The surface this binder covers is a stretch of exposed beta strands, bordered by a helical segment and several loops. It belongs to a CarD-like/TRCF RNAP-interacting domain-containing protein from Clostridia, and the binder is a nanobody. Every structure and outcome described here is computed rather than measured.

Target sequence: MFKKGEYILYGTVGVCQVEGISKPDFSNNDKVYYSLVPKFDQDTTIYIPVDSPKVKMREIMTRQEAEQFILALPSVEGKQYANDKERPQAYRQILESGDCTELASMIKEISEMEQNRRGKGKPLSIRERDGVKSARKLLFGELATALDICPEEIPDYITSQIGEA

Starting nanobody: QVQLQESGGGVVGPGGSLRLACAFSGRTVYVTYSAWFRQTPGEERDFVAAIGWKGGPPSYGDFVEGRFTITRDNAKNTVNLQMNFLKPEDTADYYCAAFRDPVQESLTVYWGQGTQVTVSS

This is the structural model for those sequences.
Amino acid sequence: MFKKGEYILYGTVGVCQVEGISKPDFSNNDKVYYSLVPKFDQDTTIYIPVDSPKVKMREIMTRQEAEQFILALPSVEGKQYANDKERPQAYRQILESGDCTELASMIKEISEMEQNRRGKGKPLSIRERDGVKSARKLLFGELATALDICPEEIPDYITSQIGEA
Amino acid sequence: QVQLQESGGGVVGPGGSLRLACAFSGRTVYVTYSAWFRQTPGEERDFVAAIGWKGGPPSYGDFVEGRFTITRDNAKNTVNLQMNFLKPEDTADYYCAAFRDPVQESLTVYWGQGTQVTVSS
Repeated sequence: MFKKGEYILYGTVGVCQVEGISKPDFSNNDKVYYSLVPKFDQDTTIYIPVDSPKVKMREIMTRQEAEQFILALPSVEGKQYANDKERPQAYRQILESGDCTELASMIKEISEMEQNRRGKGKPLSIRERDGVKSARKLLFGELATALDICPEEIPDYITSQIGEA
Repeated sequence: QVQLQESGGGVVGPGGSLRLACAFSGRTVYVTYSAWFRQTPGEERDFVAAIGWKGGPPSYGDFVEGRFTITRDNAKNTVNLQMNFLKPEDTADYYCAAFRDPVQESLTVYWGQGTQVTVSS
């Protein structure tokens, strides 16, 4: 049960703050809802029943956990796929999971793919670019919130701690 | 993404009338309901009125007591709130809202910036 003021990760929307817990006037049922405000889109409110587990919700990392996660990033390997047809569904599953290690592994895999393709003059596909953009949004948004800095500062912060971004 | 722009707020005497308008733009195909809410400083937003995007009867908060009418103008892509017999307790910021189709039981609401209504005694 999340409390008012907590930051959570909500599905593929990303970091939200719990605005409140109530029975909204516009609902036609007795269910209690969280009201969530995406941290990086303040003109939106998401209402979700507190007893509905269909979209993954979890607390974000603490500051200490975020710092330890960053120090562990060099040990995270890009995930390898035996069949390129597996990638689109795997990316969707990773993004929906919100698992920080899987997100980092996805980012590393796509970055390695981009580097290899520069040697062959092939750019990333639109789906690969959109996938890495989405994964970075989720991961850097959470890290930035936990560290109380702007998401745009995250690459430089990672570099300062481990020498890579 | 749906963008909302309110207009029509102002200052009136008790018993007066105002007509609020909310203009919608962007990806409105996903909107199922539009609504008006109001808020006084330090309080939560109160439900005022709602109307379906494609029809159905409007609904109103209990305090409206038949004084307000919500309508949709499909030609102008607007939702209007006609407010009659205004009382000092109706003084508030009025917000337009757009509700998206539920996805996995969640309900997403997009908000406008608000328009001030002041009923001076």

Numbering is sequential along each chain, not by an antibody scheme. Each candidate adds mutations to the best nanobody so far, called the reference, and is compared with it.

## Candidate 1

In the binder's CDR3 loop, Q104 rests on target V55, while E105 packs against target P49, hydrogen-bonds to S52 and forms a salt bridge with K54. What follows from Q to W at position 104 and E to I at position 105?

Result: The candidate ranks far lower and is dropped. It cannot be placed reliably on the target, so its contacts are unknown. Lost polar pairing, added bulk or both may be responsible.

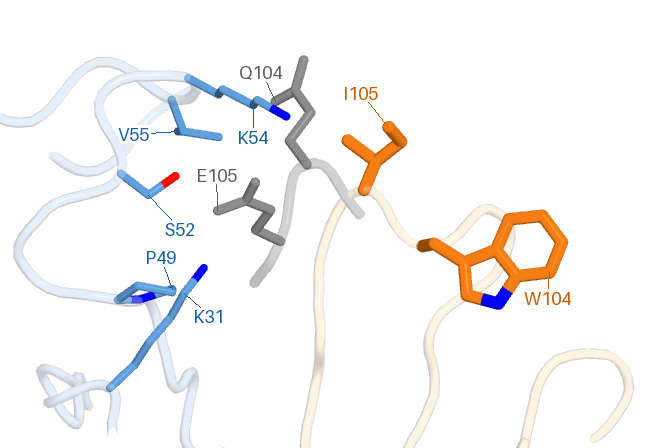
Q to W at 104 and E to I at 105, laid onto the earlier pose near target P49, S52, K54 and V55, with old side chains gray, new ones orange and target residues blue. These views use one predicted model apiece and draw its polar contacts as dashes; the text goes by what most predictions agree on, which may be fewer bonds.

## Candidate 2

Also in CDR3, F99 lies against target F26, S106 touches target I48 and hydrogen-bonds to Y10, and Y110 sits on target T44. How does the nanobody fare with F to Y at position 99, S to Y at position 106 and Y to P at position 110?

Result: Predicted affinity is far lower, and the reference stands. No dependable binding arrangement emerges. Tyrosine might crowd position 106 and proline might distort the backbone, but the three effects cannot be separated.

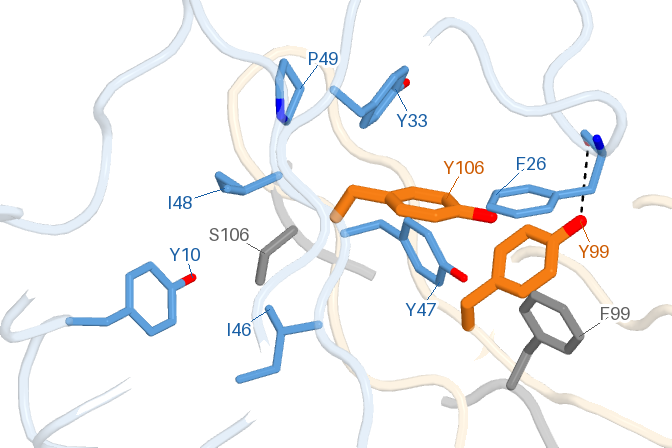
S to Y at 106 and F to Y at 99, near target Y10, F26 and I48.

## Candidate 3

L107 of CDR3 packs against target F26, and its backbone hydrogen-bonds to that of target Y47. What does L to I at position 107 do?

Result: This candidate is predicted to bind better and becomes the reference. I107 keeps both interactions, so the contacts alone do not explain the gain. Isoleucine branches closer to the backbone and favors extended conformations, which may suit pairing with a target strand.

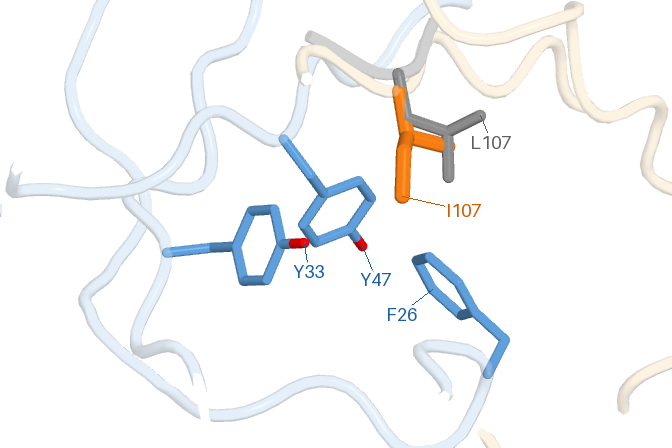
L to I at 107, with target F26, Y33 and Y47.

## Candidate 4

The binder's aromatic Y110 lies on target T44. What is the effect of Y to Q at position 110?

Result: The mutant underperforms in silico and is set aside. Q110 only grazes target D43 and T44, suggesting that a broad ring covers this part of the strand better than a slender polar side chain.

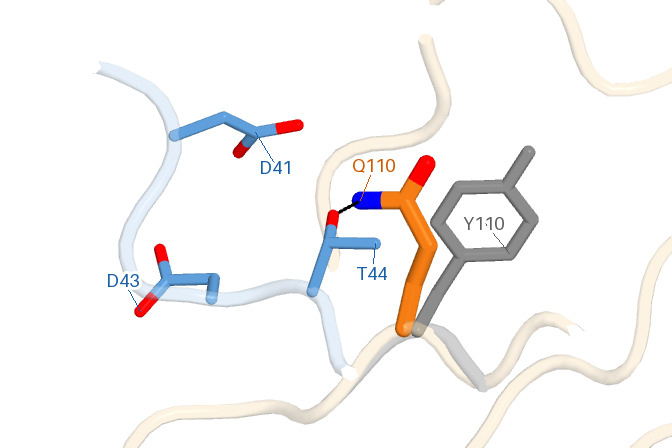
Y to Q at 110, with target D41, D43 and T44.

## Candidate 5

Binder F99 meets target F26, and binder Y110 meets target T44. Where do F to H at position 99 and Y to G at position 110 leave the design?

Result: It is far inferior by the score, so neither mutation is kept. Its position on the target is uncertain. Histidine is more polar than phenylalanine and glycine has no side chain, so both packing sites may suffer at once.

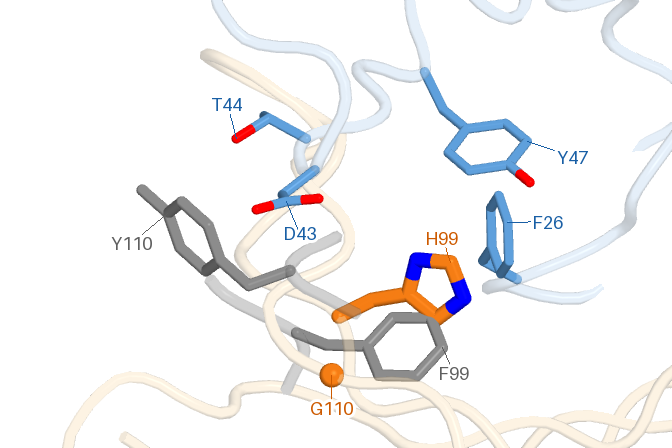
F to H at 99 and Y to G at 110, near target F26 and T44.

## Candidate 6

In the current reference, E105 forms a salt bridge with target K31 and leans on P49. Does shortening the acid, E to D at position 105, matter?

Result: The ranking is about the same, and the reference keeps E105. D105 packs against target P49 and K54 and pairs its charge with K54, while binder S106 loses its packing on target I48. Exchanging one lysine partner for another may be a roughly even trade.

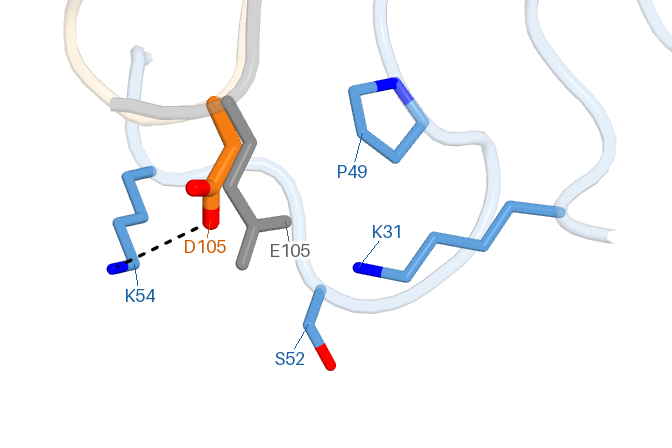
E to D at 105, with target K31, P49 and K54.

## Candidate 7

Binder E105 engages target K31 and P49, binder S106 touches target I48, and binder I107 contacts target F26 and the Y47 backbone. What comes of E to N at position 105, S to P at position 106 and I to Q at position 107?

Result: The candidate is predicted to bind far worse and is discarded. No trustworthy complex is modelled. The mutations remove a charge, constrain the backbone and make a hydrophobic position polar, and any of these could contribute.

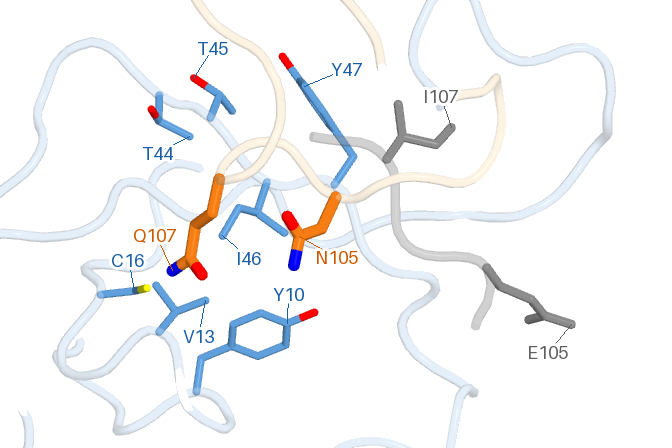
E to N at 105 and I to Q at 107, laid onto the earlier pose, with target Y10, T45, I46 and Y47.

## Candidate 8

The binder's small S106 sits against target I48. How does S to W at position 106 compare?

Result: It ranks far lower, leaving the reference in place. Although the nanobody has no reliable placement, the loss belongs to this single mutation. The indole is plausibly too large for the space beside target I48.

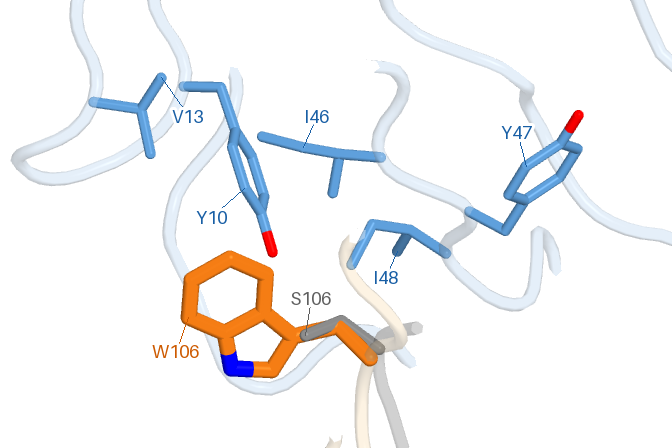
S to W at 106, near target Y10, I46 and I48.

## Candidate 9

D101 in CDR3 has no lasting contact with the target, whereas S106 touches target I48. What about D to F at position 101 with S to I at position 106?

Result: The pair outperforms the reference in silico, and both are carried forward. I106 packs against target I48, and F101 finds no steady partner. Binder E105 leaves target P49, packs on K31 and gains a backbone hydrogen bond to target Y33, while binder I107 adds contact with target S27. A medium-sized hydrophobic side chain may suit I48, though the change at 101 could also matter.

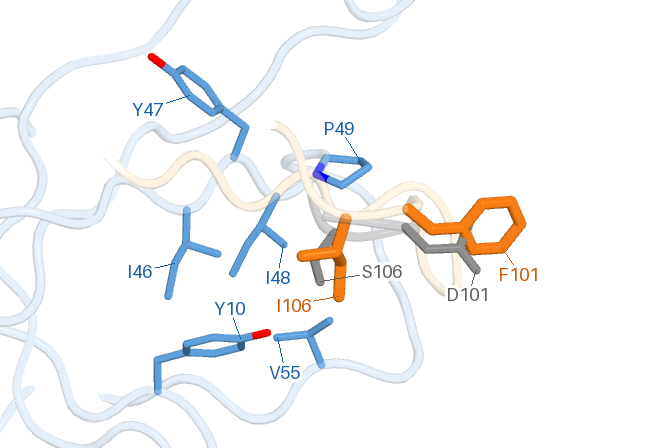
S to I at 106 and D to F at 101, with target Y10, I48 and P49.

## Candidate 10

Binder F99 packs against target F26, and binder Q104 now only brushes target K54. What happens with F to W at position 99 and Q to G at position 104?

Result: Predicted affinity is lower, and the reference holds. W99 still meets target F26, while G104 makes no steady contact. Binder E105 regains target P49 but loses its backbone bond to target Y33, and binder I107 adds packing on target Y47. Either a larger ring or a more flexible backbone could be shifting the loop.

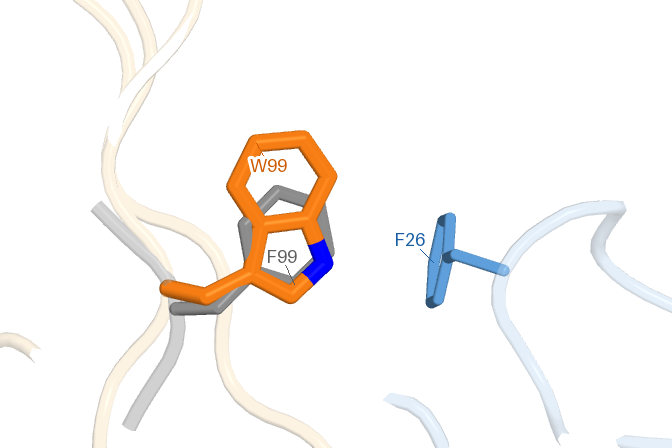
F to W at 99, beside target F26.

## Candidate 11

V109 of CDR3 pairs its backbone with target T45 and packs on Y47, while binder F99 and Y110 cover target F26 and T44. How do F to R at position 99, V to I at position 109 and Y to Q at position 110 fare together?

Result: By the score they are far inferior, and none is kept. R99 scarcely reaches target F26, I109 preserves valine's contacts, and Q110 hydrogen-bonds to target T44 and the D43 backbone. Binder E105 loses its packing on target K31 and its bond to target Y33, and binder I107 loses target S27. The new hydrogen bonds apparently cannot make up for the lost packing.

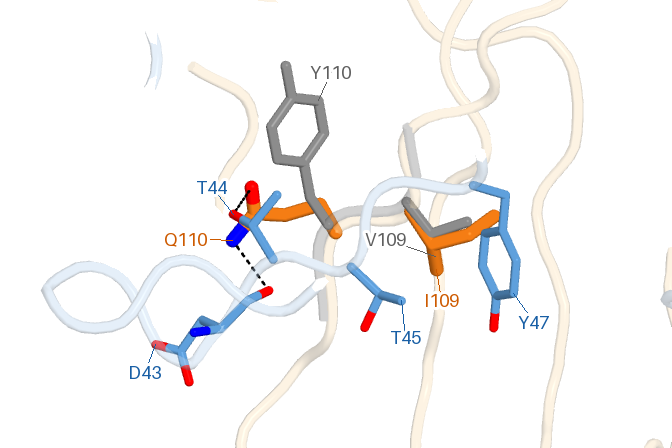
V to I at 109 and Y to Q at 110, with target D43, T44, T45 and Y47.

## Candidate 12

Binder Q104 makes only glancing contact with target K54. What does Q to G at position 104 do alone?

Result: Predicted affinity is essentially unchanged, and the reference stays. G104 has no steady partner, and binder E105 gains packing on target P49. The glutamine seems dispensable, which points to tryptophan at 99 as the likely liability in candidate 10.

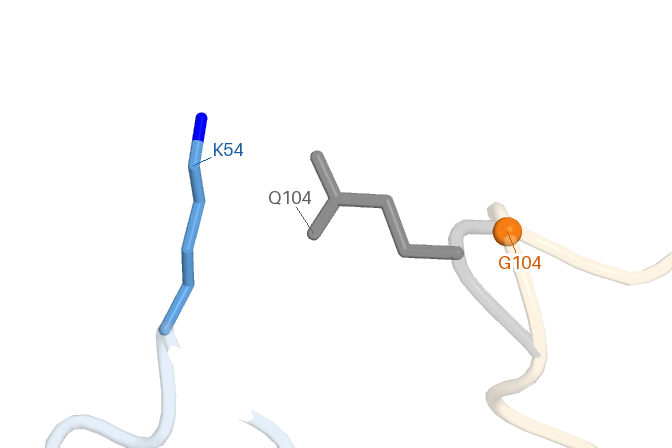
Q to G at 104, near target K54.

## Candidate 13

P102 in CDR3 has no steady target contact, and Q104 skims target K54. Binder E105 packs and forms a salt bridge with target K31, and makes a backbone hydrogen bond to target Y33. What follows from P to L at position 102, Q to G at position 104 and E to D at position 105?

Result: The combination ranks higher and is the new reference. L102 has no steady partner, G104 lightly touches target P49, and D105 keeps the salt bridge and backbone bond without the packing. These contacts do not explain the gain. The mutations at 104 and 105 are each neutral alone, the latter on an earlier reference, so the benefit may come from replacing proline or from their joint effect on loop shape.

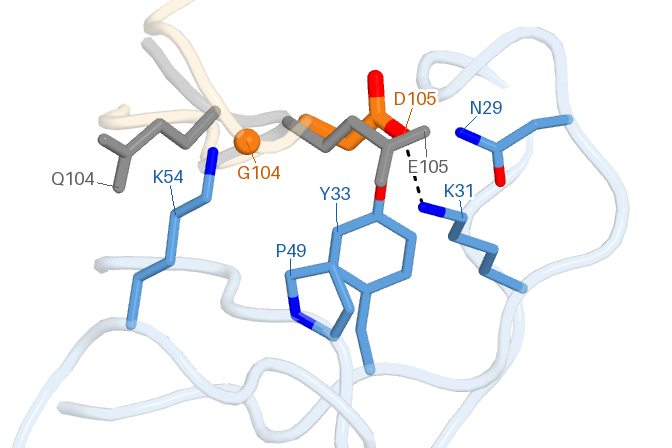
E to D at 105 and Q to G at 104, with target K31, Y33, P49 and K54.

## Candidate 14

Binder G104 brushes target P49, binder D105 bonds with target K31 and Y33, and binder Y110 covers target T44. How does the design respond to G to R at position 104, D to Y at position 105 and Y to S at position 110?

Result: It is predicted to bind worse and is not adopted. R104 packs on target K54, and Y105 rests on target K31, keeping the backbone bond but not the salt bridge. S110 hardly reaches target D43 and T44, while binder I107 gains target Y33. Losing the acid, the ring at 110 or both probably outweighs the added packing.

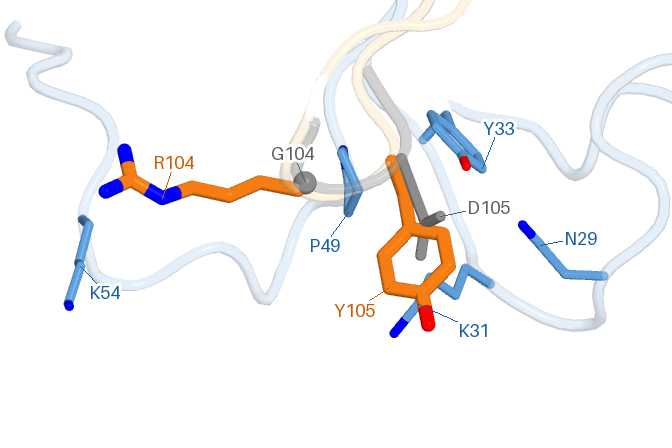
D to Y at 105 and G to R at 104, with target K31, Y33 and K54.

## Candidate 15

Binder G104 just reaches target P49, while binder I107 packs against target F26 and S27 and pairs with the Y47 backbone. What do G to P at position 104 and I to S at position 107 bring?

Result: The candidate underperforms by a wide margin in silico and is dropped. Its binding geometry is unresolved. Serine may leave target F26 poorly covered, and proline may force an unsuitable bend.

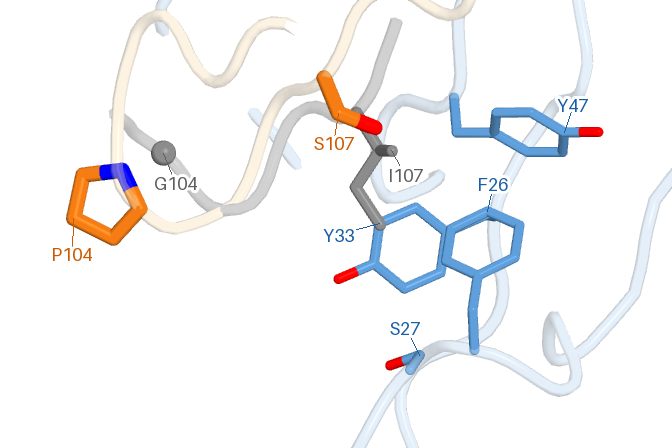
I to S at 107 and G to P at 104, with target F26, S27 and Y47.

## Candidate 16

The binder's own Y33 and S34, in CDR1, make no steady contact with the target. Do Y to D at position 33 and S to M at position 34 alter the prediction?

Result: The two designs are about level by the score, so the reference remains. Neither new residue engages the target, although binder I107 picks up packing on target Y33. These CDR1 positions probably lie outside the working interface.

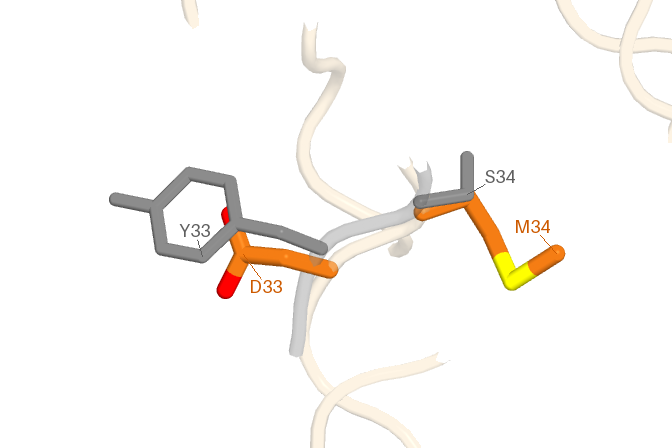
Y to D at 33 and S to M at 34 of the binder, with no target residue close enough to draw.

## Candidate 17

Binder F101 now grazes target F26, and binder I107 contacts target F26, S27 and the Y47 backbone. Where do F to Y at position 101 and I to L at position 107 rank?

Result: They rank lower and are left behind. Y101 still only grazes target F26. L107 retains F26 and the backbone bond but packs on target Y47 in place of S27. This agrees with the preference for isoleucine in candidate 3, though the new hydroxyl at 101 may share the cost.

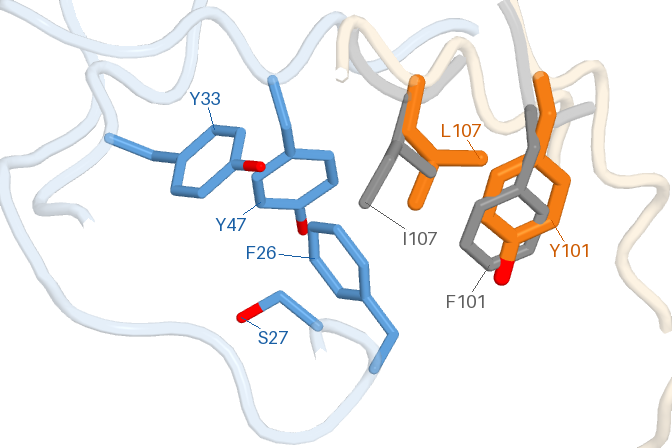
I to L at 107 and F to Y at 101, with target F26, S27 and Y47.

## Candidate 18

Neither P58 in CDR2 nor V103 in CDR3 touches the target consistently. What is the effect of P to T at position 58 and V to P at position 103?

Result: The candidate is predicted to bind about as well, and the reference is retained. Neither new residue finds a steady target partner, which may be why the pair is tolerated.

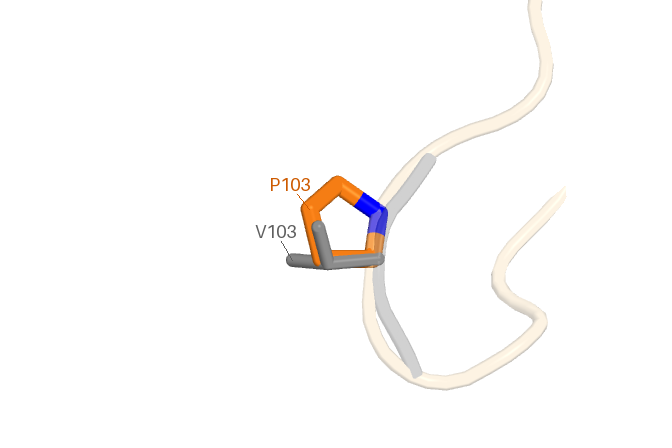
V to P at 103, with no target residue close enough to draw.

## The final design

The best design is candidate 13, which ranks far higher than the start and has a confidently predicted interface. It carries I107 from candidate 3, F101 and I106 from candidate 9, and its own L102, G104 and D105.

Final nanobody: QVQLQESGGGVVGPGGSLRLACAFSGRTVYVTYSAWFRQTPGEERDFVAAIGWKGGPPSYGDFVEGRFTITRDNAKNTVNLQMNFLKPEDTADYYCAAFRFLVGDIITVYWGQGTQVTVSS

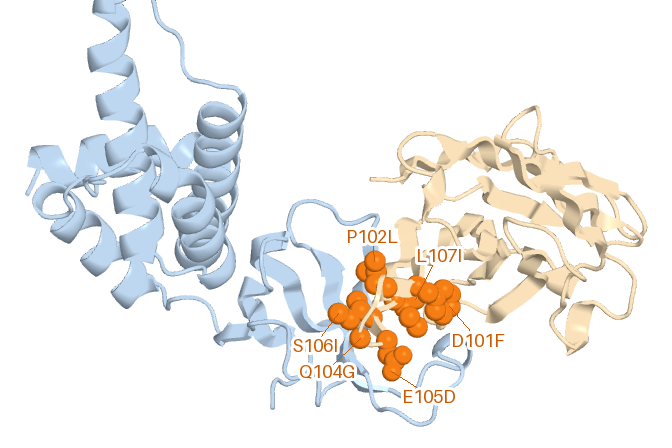
The whole final complex, with the target pale blue, the binder pale orange and side chains that differ from the start as orange spheres.

## What this target wants

The predictions favor a binder that runs alongside the target's strand, backbone to backbone. Binder I107, V109 and framework W111 pair with target Y47, T45 and D43, respectively. V109 also packs on target Y47, and W111 packs on target D43 and T44 and hydrogen-bonds to T45. Framework Q1 and Q113 add hydrogen bonds to target D41 and D43.

Around this pairing, the favored side chains are hydrophobic or aromatic and closely sized: phenylalanine at 99 against target F26, isoleucine at 106 against I48, isoleucine rather than leucine at 107 against F26 and S27, and tyrosine at 110 over T44. An acid at 105, of either length, can pair with a nearby target lysine. Position 104 needs no side chain, and F101 and L102 appear in favored combinations without a clear contact role.

The predictions argue most directly against tryptophan at 106 and glutamine at 110. Evidence from combined mutations also discourages larger or more polar residues at 99, polar residues at 107, small ones at 110, removal of the acid at 105, and proline at 104, 106 or 110.